# Mutating a nanobody against a KfrA DNA-binding domain protein

The target was a KfrA N-terminal DNA-binding domain-containing protein from Burkholderiales, possibly a single domain of it. The binder, a 118-residue nanobody, faced a mostly helical site.

Target sequence: MTNQYPEVLARLRTDISLTVERLHAGTSPSEIANGLLAQGLTTMEIVIVFREATGASIRDLKGFGQWWSERGVTDRDAFDSWAAKAFLQ

Starting nanobody: QVQLVESGGGLVQAGGSLRLSCAASGSTSSIYSMGWYRQAPGKQRDFLAVILSGGGTSYADSVKGRFTISRDNAKNTAYLQMNSLKVEDTAVYYCAATLLGESGNVYWGQGTQVTVSS

Predicted complex (target, then binder):
Amino acid sequence: MTNQYPEVLARLRTDISLTVERLHAGTSPSEIANGLLAQGLTTMEIVIVFREATGASIRDLKGFGQWWSERGVTDRDAFDSWAAKAFLQ
Amino acid sequence: QVQLVESGGGLVQAGGSLRLSCAASGSTSSIYSMGWYRQAPGKQRDFLAVILSGGGTSYADSVKGRFTISRDNAKNTAYLQMNSLKVEDTAVYYCAATLLGESGNVYWGQGTQVTVSS
């Protein structure tokens, strides 16, 4: 658990850095999440990427996977609104 | 480090309007989310609204249609326009912000009192 987290962060470093850049540029959370899903990241890996990029807690982000299906996040406006609240917590 | 200072609170009659401001200072270049909470005496701090640097917003159901959040990224300032105020809106209003690339840190202001009289 804690002994594997630094290894996970190292593996996700580029995804985290790119996500910070894209969020800074105003890219929507749903667009970023769909891109990461398409790259093959798991739900937990995507949660970790957003946690590290935004500072939001894993507890507040754990609902991310409820929003997507095989095709990713389809109700993007609702997801983006929900995520915005999570990013302030 | 970021410091947040709220202003614009005060006494207002029910049905009136008030505009709160939250000015951020310090290392502000990475501010991502900014938002507002409120806390009435004896109650938990309640989420009201958030705005992301890209413009996305979310509102608590209790204030949708009456409150509008906005921000001026160049000034690192967020605003809460509060219309159709009710006595139940009486609380201390707190600004909050997060920074990109910082895990676990929510920055809070000291709060500004809003009192709505009937």
């Amino acid at each position: 658990m804690t002994n594997q987290y630094p290894e996970v962060l190292a593996r996700l470093r580029t995804d985290i850095s790119l996500t910070v850049e894209r969020l800074h540029a105003g890219t929507s959370p749903s667009e970023i999440a769909n891109g990461l899903l398409a790259q093959g990241l798991t739900t937990m890996e995507i949660v970790i990427v957003f946690r590290e990029a935004t500072g939001a807690s894993i507890r507040d982000l754990k609902g991310f996977g409820q929003w997507w299906s095989e095709r990713g996040v389809t109700d993007r406006d609702a997801f983006d609104s929900w995520a915005a609240k999570a990013f302030l917590q | 480090q970021v410091q947040l200072v709220e202003s614009g609170g005060g006494l207002v009659q029910a049905g009136g309007s008030l505009r709160l401001s939250c000015a951020a200072s310090g290392s502000t270049s990475s501010i991502y989310s900014m938002g507002w909470y409120r806390q009435a005496p004896g109650k938990q701090r309640d989420f009201l609204a958030v705005i992301l640097s890209g413009g996305g917003t979310s509102y608590a159901d209790s204030v949708k249609g009456r409150f509008t959040i906005s921000r001026d990224n160049a000034k690192n300032t967020a605003y809460l326009q509060m219309n159709s105020l009710k006595v139940e809106d009486t609380a201390v209003y707190y600004c909050a912000a997060t920074l990109l690339g910082e895990s676990g840190n929510v920055y809070w202001g000291q709060g500004t009192q809003v009192t709505v009289s009937s």

All structures, and all effects of mutations on binding, were computed rather than measured. Numbering is sequential along each chain and follows no antibody scheme.

At the start, the binder's Ser33, Tyr37, Phe47, Val50 and Thr98 surrounded target Leu88, while its Tyr32 and Leu52 met target Phe87. Binder Leu100 lay against target Leu23 and His24. Hydrogen bonds linked binder Ser33, Ser58, Gly101 and Gly104 to target Phe87, Ser81, Ala53 and Gly55, respectively.

## S53R

Once S53R was made in CDR2, the binder was predicted to grip the target more tightly than the starting design did. Ser53 had only grazed target Leu23 and His24. Arginine packed against His24 and hydrogen-bonded to both its side chain and its backbone, so longer reach and added donors probably explained the gain. S53R was carried forward.

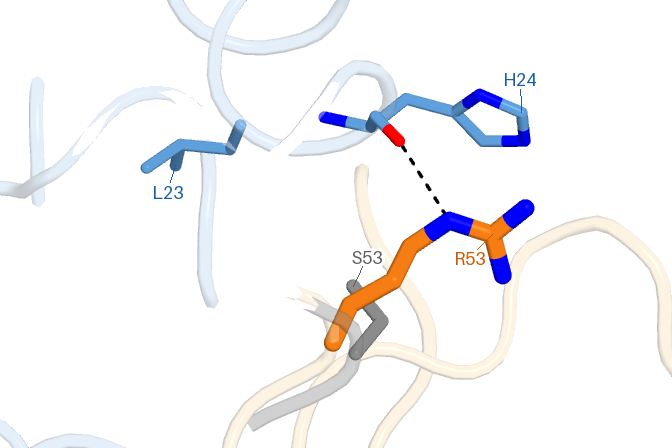
S53R beside target Leu23 and His24, with the old side chain gray, the new one orange and target residues blue. The close-ups each come from a single predicted structure, whose polar contacts are dashed; the discussion ignores those that don't recur across predictions.

## S58T and L100V

The computed verdict on S58T with L100V was strongly detrimental relative to the best design so far. In CDR2, Ser58 had hydrogen-bonded to target Ser81, while Leu100 in CDR3 had covered target Leu23 and His24. Both replacements branch close to the backbone and may have fitted poorly, but no reliable complex emerged to show this.

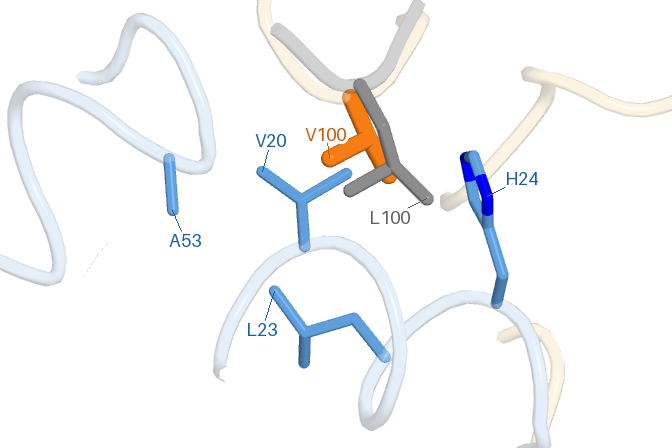
L100V near target Val20, Leu23, His24 and Ala53.

## S103L

S103L in CDR3 sent predicted binding far down. Leucine rested on target Gly55, which serine had hardly reached. Elsewhere, binder Val50 gained contact with target Lys85, and binder Tyr32 lost target Thr54. These small shifts did not readily explain so large a drop.

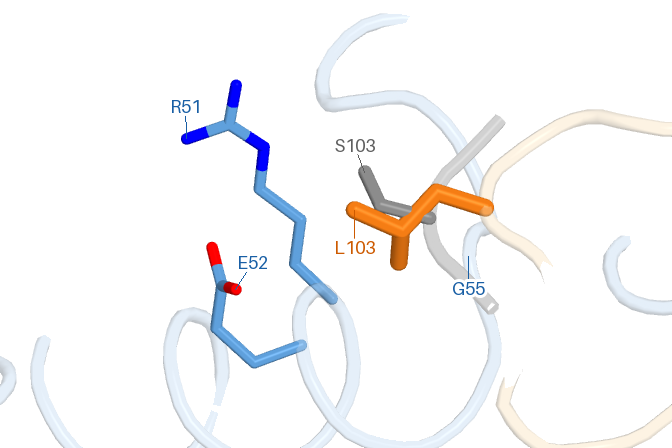
S103L near target Arg51, Glu52 and Gly55.

## G35L

With G35L in CDR1, the modelled grip was much looser. Gly35 had sat just within reach of target Leu88, and the variant could not be placed with confidence. Glycine has no side chain, so leucine may have demanded space that was unavailable.

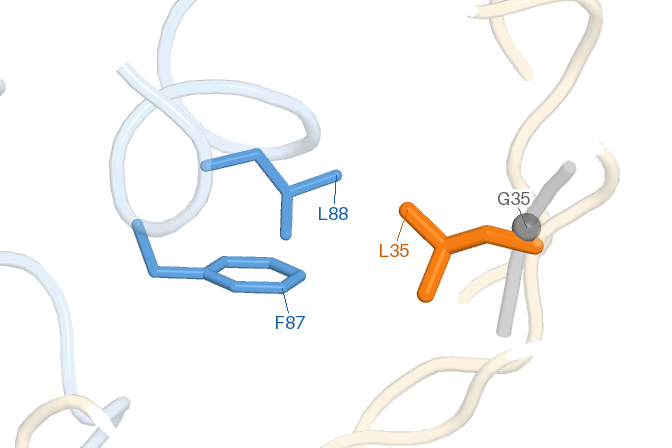
G35L beside target Phe87 and Leu88.

## T57Q and Y59Q

The CDR2 pair T57Q and Y59Q was judged inconsequential for predicted binding. Position 57 still skimmed target Ser81 and Ala84, and position 59 still made no steady contact. Binder Ser58 lost its hydrogen bond to the backbone of target Ser81 without evident net cost. The best design so far still carried only S53R.

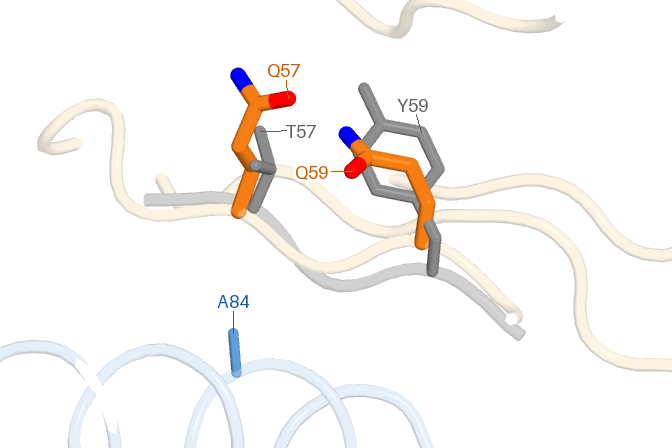
T57Q and Y59Q with target Ala84.

## Y32L

Y32L in CDR1 lowered predicted binding sharply. Like tyrosine, leucine packed against target Leu23, Thr54 and Phe87. However, binder Ser33 lost its hydrogen bond to the target Phe87 backbone and its contact with Leu88, and binder Arg53 lost its bond to the target His24 backbone. In this setting, the smaller side chain seemed to unsettle its neighbours.

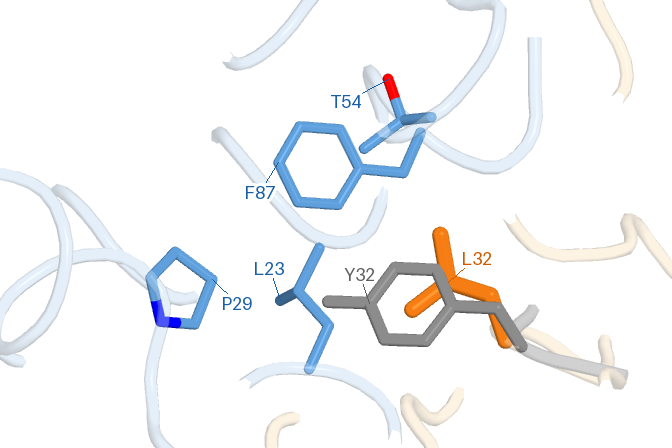
Y32L among target Leu23, Pro29, Thr54 and Phe87.

## S33L and S58E

After S33L and S58E, the binder was expected to hold the target far more loosely. Ser33 in CDR1 had hydrogen-bonded to the target Phe87 backbone, and Ser58 in CDR2 to target Ser81. Leucine lacks a hydroxyl, and glutamate is longer and charged, so either could have broken those links. No dependable binding arrangement was found.

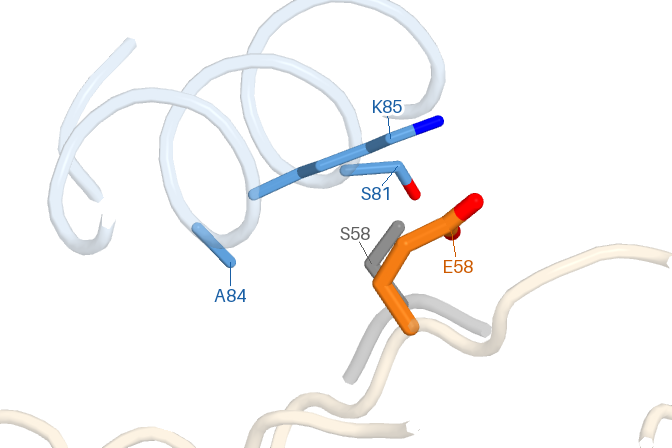
S58E near target Ser81, Ala84 and Lys85.

## S33Y and L100I

The S33Y and L100I variant was computed to be highly detrimental. Tyrosine put a large ring where serine had fitted against target Phe87 and Leu88, and isoleucine reshaped the side chain facing target Leu23 and His24. Crowding was plausible, but the complex was too uncertain to confirm it.

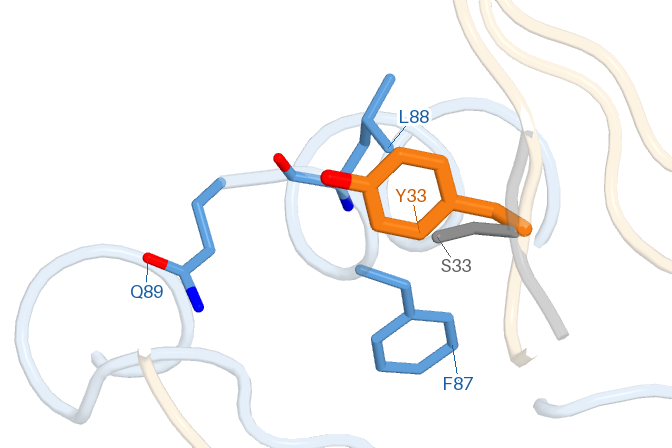
S33Y laid onto the earlier design's pose, beside target Phe87, Leu88 and Gln89.

## T98R

T98R in CDR3 raised predicted binding above the best design so far. Threonine had simply packed against target Leu88. Arginine kept that contact, added one with target Gly55, and hydrogen-bonded to the backbones of both. Its long stem can lie along nonpolar atoms while its tip donates to carbonyl oxygens, which probably suited this spot. T98R was kept alongside S53R.

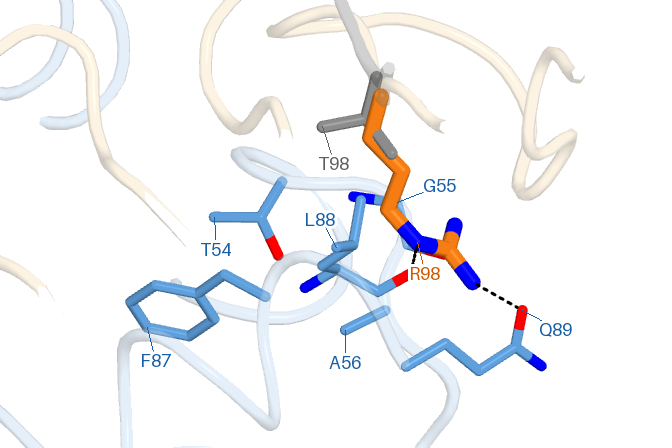
T98R among target Gly55, Phe87, Leu88 and Gln89.

## G101W

With G101W in CDR3, the predicted grip was about as tight as before. Tryptophan preserved the backbone hydrogen bond with target Ala53 and added packing against target Ile16, Ser17 and Val20. The extra contact brought no clear benefit, perhaps because losing glycine's flexibility offset it, and the mutation was not kept.

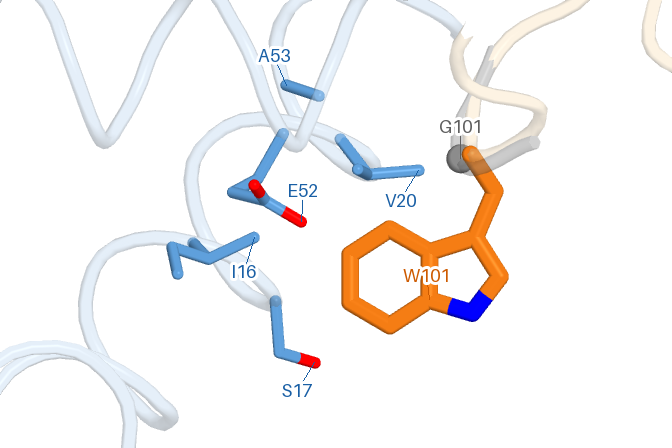
G101W near target Ile16, Ser17, Val20 and Ala53.

## V50M

The prediction for V50M in CDR2 was strongly unfavorable. Valine had nestled against target Ala84 and Leu88, whereas the variant had no trustworthy placement. Methionine is also hydrophobic but is longer, suggesting that shape mattered here.

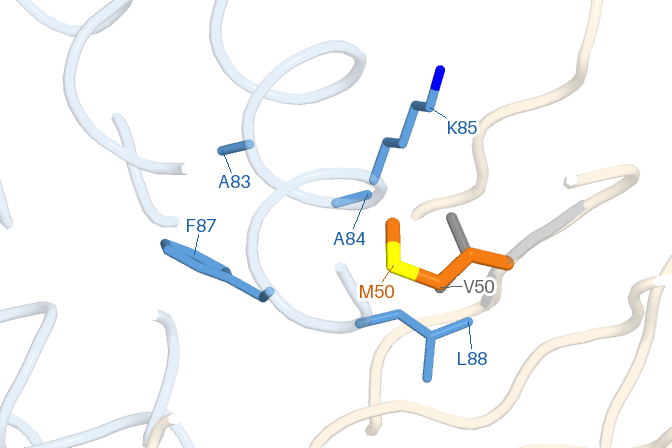
V50M laid onto the earlier design's pose, near target Ala84, Lys85 and Leu88.

## L52V and G54P

L52V with G54P, both in CDR2, drove computed binding far down. Binder Leu52 had packed against target Ala84 and Phe87, and binder Gly54 had brushed target Gly26. Valine may have fallen short, or proline may have distorted the loop. The modelled complex was unreliable, and neither mutation was tested alone.

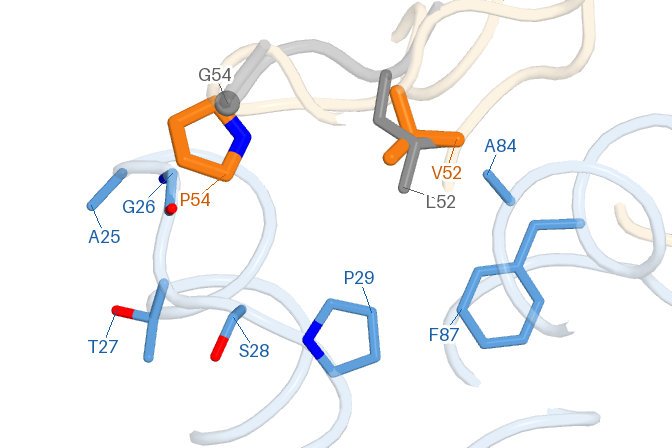
L52V and G54P laid onto the earlier design's pose, near target Gly26, Pro29, Ala84 and Phe87.

## G35P

Once G35P was made, the expected grip became much weaker. The complex could not be modelled confidently, as had happened with leucine at this position. Both results suggested that this spot near target Leu88 needed glycine's small size or backbone freedom.

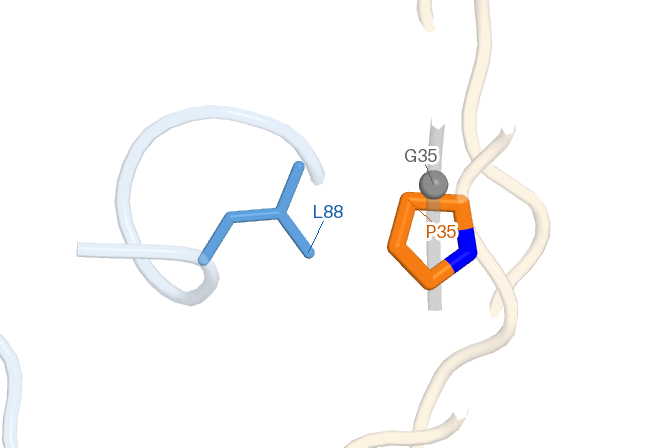
G35P beside target Leu88.

## S33M

S33M alone was predicted to be very detrimental. Methionine packed against target Phe87 and Leu88 but gave up serine's hydrogen bond to the Phe87 backbone. Binder Arg98 gained a bond to that backbone, and binder Leu52 traded target Phe87 for Pro29. These adjustments apparently could not replace a small, well-placed hydroxyl.

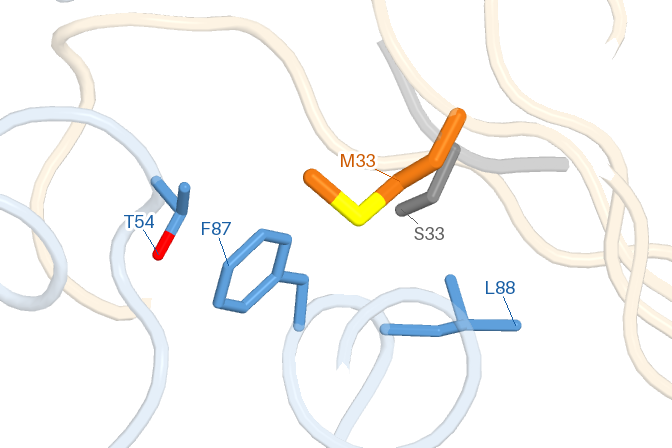
S33M near target Thr54, Phe87 and Leu88.

## T57M

T57M left modelled binding flat and was not retained. Methionine, like threonine and glutamine, made only glancing contact with target Ser81 and Ala84. This edge position seemed indifferent to the side chains tried.

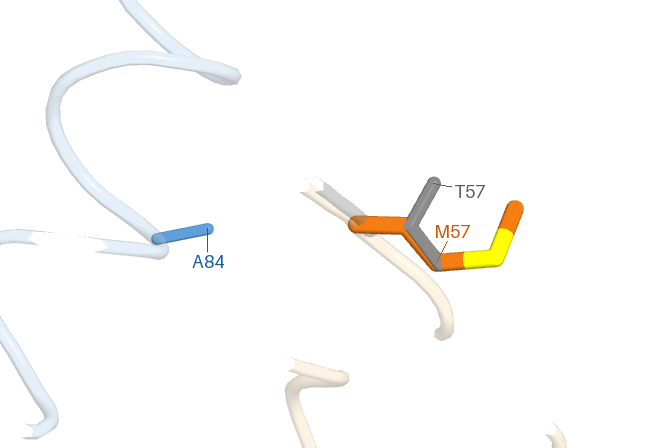
T57M beside target Ala84.

## S33V and L52Y

With S33V and L52Y, the binder was predicted to grip far less tightly. Valine removed the hydroxyl that had bonded to target Phe87, and tyrosine enlarged the side chain facing target Ala84 and Phe87. Either could have spoiled the fit, and no convincing complex was obtained.

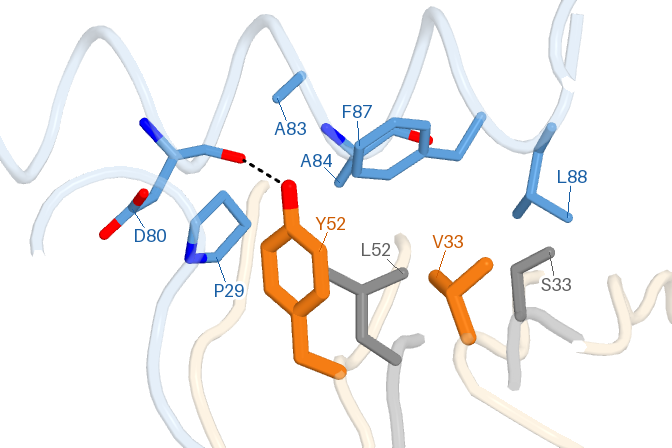
L52Y and S33V near target Pro29, Ala84, Phe87 and Leu88.

## S33N and L100N

The computed verdict on S33N with L100N was severely detrimental. Asparagine can hydrogen-bond, but may not have matched serine's geometry at target Phe87. At binder position 100, it put a polar amide where leucine had covered target Leu23 and His24. The variant's placement was uncertain, so these explanations remained tentative.

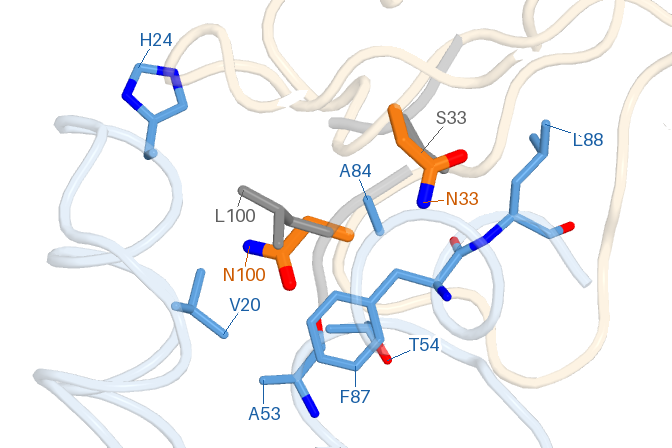
L100N and S33N laid onto the earlier design's pose, near target Val20, His24, Phe87 and Leu88.

## Y32R and G54D

Y32R with G54D cut predicted binding steeply. Binder Tyr32 had been lying against target Leu23 and Phe87, a nonpolar surface likely to disfavor a charge. Aspartate added both bulk and charge near target Gly26. No credible complex was available to distinguish their effects.

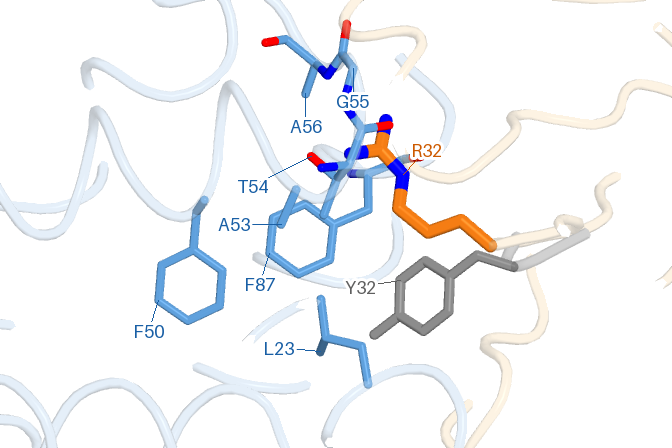
Y32R laid onto the earlier design's pose, among target Leu23, Thr54 and Phe87.

## Y32L and E102D

Once Y32L and E102D were made, the binder was predicted to grip more tightly than the best design so far, and both were kept. Leu32 packed against target Leu23 and Phe87 and regained Thr54, which tyrosine had by then stopped contacting. In CDR3, Asp102 only grazed target Gly55, as glutamate had. Binder Leu52 also gained target Pro29.

Y32L had fared badly earlier, but this time the hydrogen bonds of binder Ser33 and Arg53 survived. The difference could have come from T98R, E102D or both. A mutation's value can depend on the sequence around it.

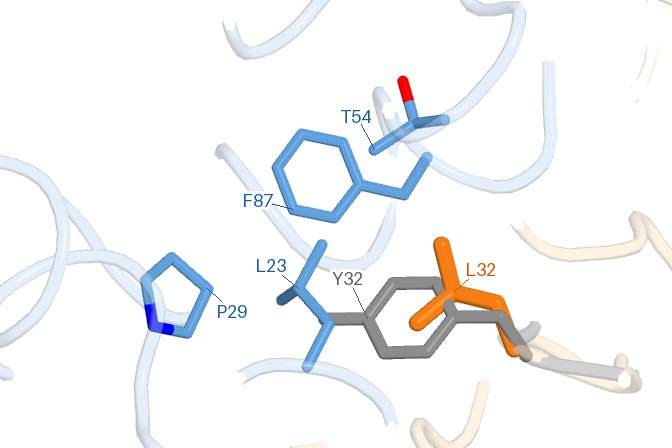
Y32L with target Leu23, Pro29, Thr54 and Phe87.

## The final design

The best design overall carried Y32L, S53R, T98R and E102D. It was predicted to bind far better than the start, with a confidently modelled interface.

Final sequence: QVQLVESGGGLVQAGGSLRLSCAASGSTSSILSMGWYRQAPGKQRDFLAVILRGGGTSYADSVKGRFTISRDNAKNTAYLQMNSLKVEDTAVYYCAARLLGDSGNVYWGQGTQVTVSS

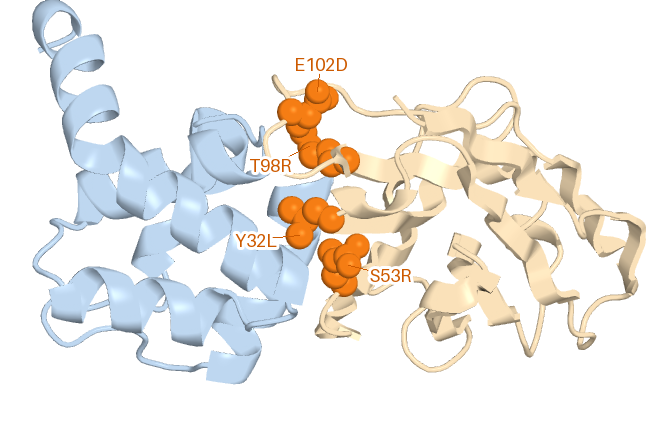
The whole final complex, with the target pale blue, the binder pale orange and side chains that differ from the start as orange spheres.

## What this target wants from a binder

The predictions favored closely fitted hydrophobic side chains over target Leu23, Ala84, Phe87 and Leu88, supplied by binder Leu32, Tyr37, Val50, Leu52 and Leu100. Whether leucine or tyrosine served better at position 32 depended on the other mutations.

Around that core, they favored long hydrogen-bond donors: binder Arg53 reaching target His24, and binder Arg98 reaching the target backbone at Gly55, Leu88 and Gln89. They also favored keeping the binder's small Ser33, bonded to target Phe87, and its Gly35.

On the binder, the predictions argued against enlarging positions 33, 35 or 50, and against leucine at 103. Changes at 52, 54, 58 and 100, and a charge at 32, fared badly but were tried only in pairs, so those warnings are less certain. Mutations at 57, 59 and 101 offered no predicted gain, even where they added contact.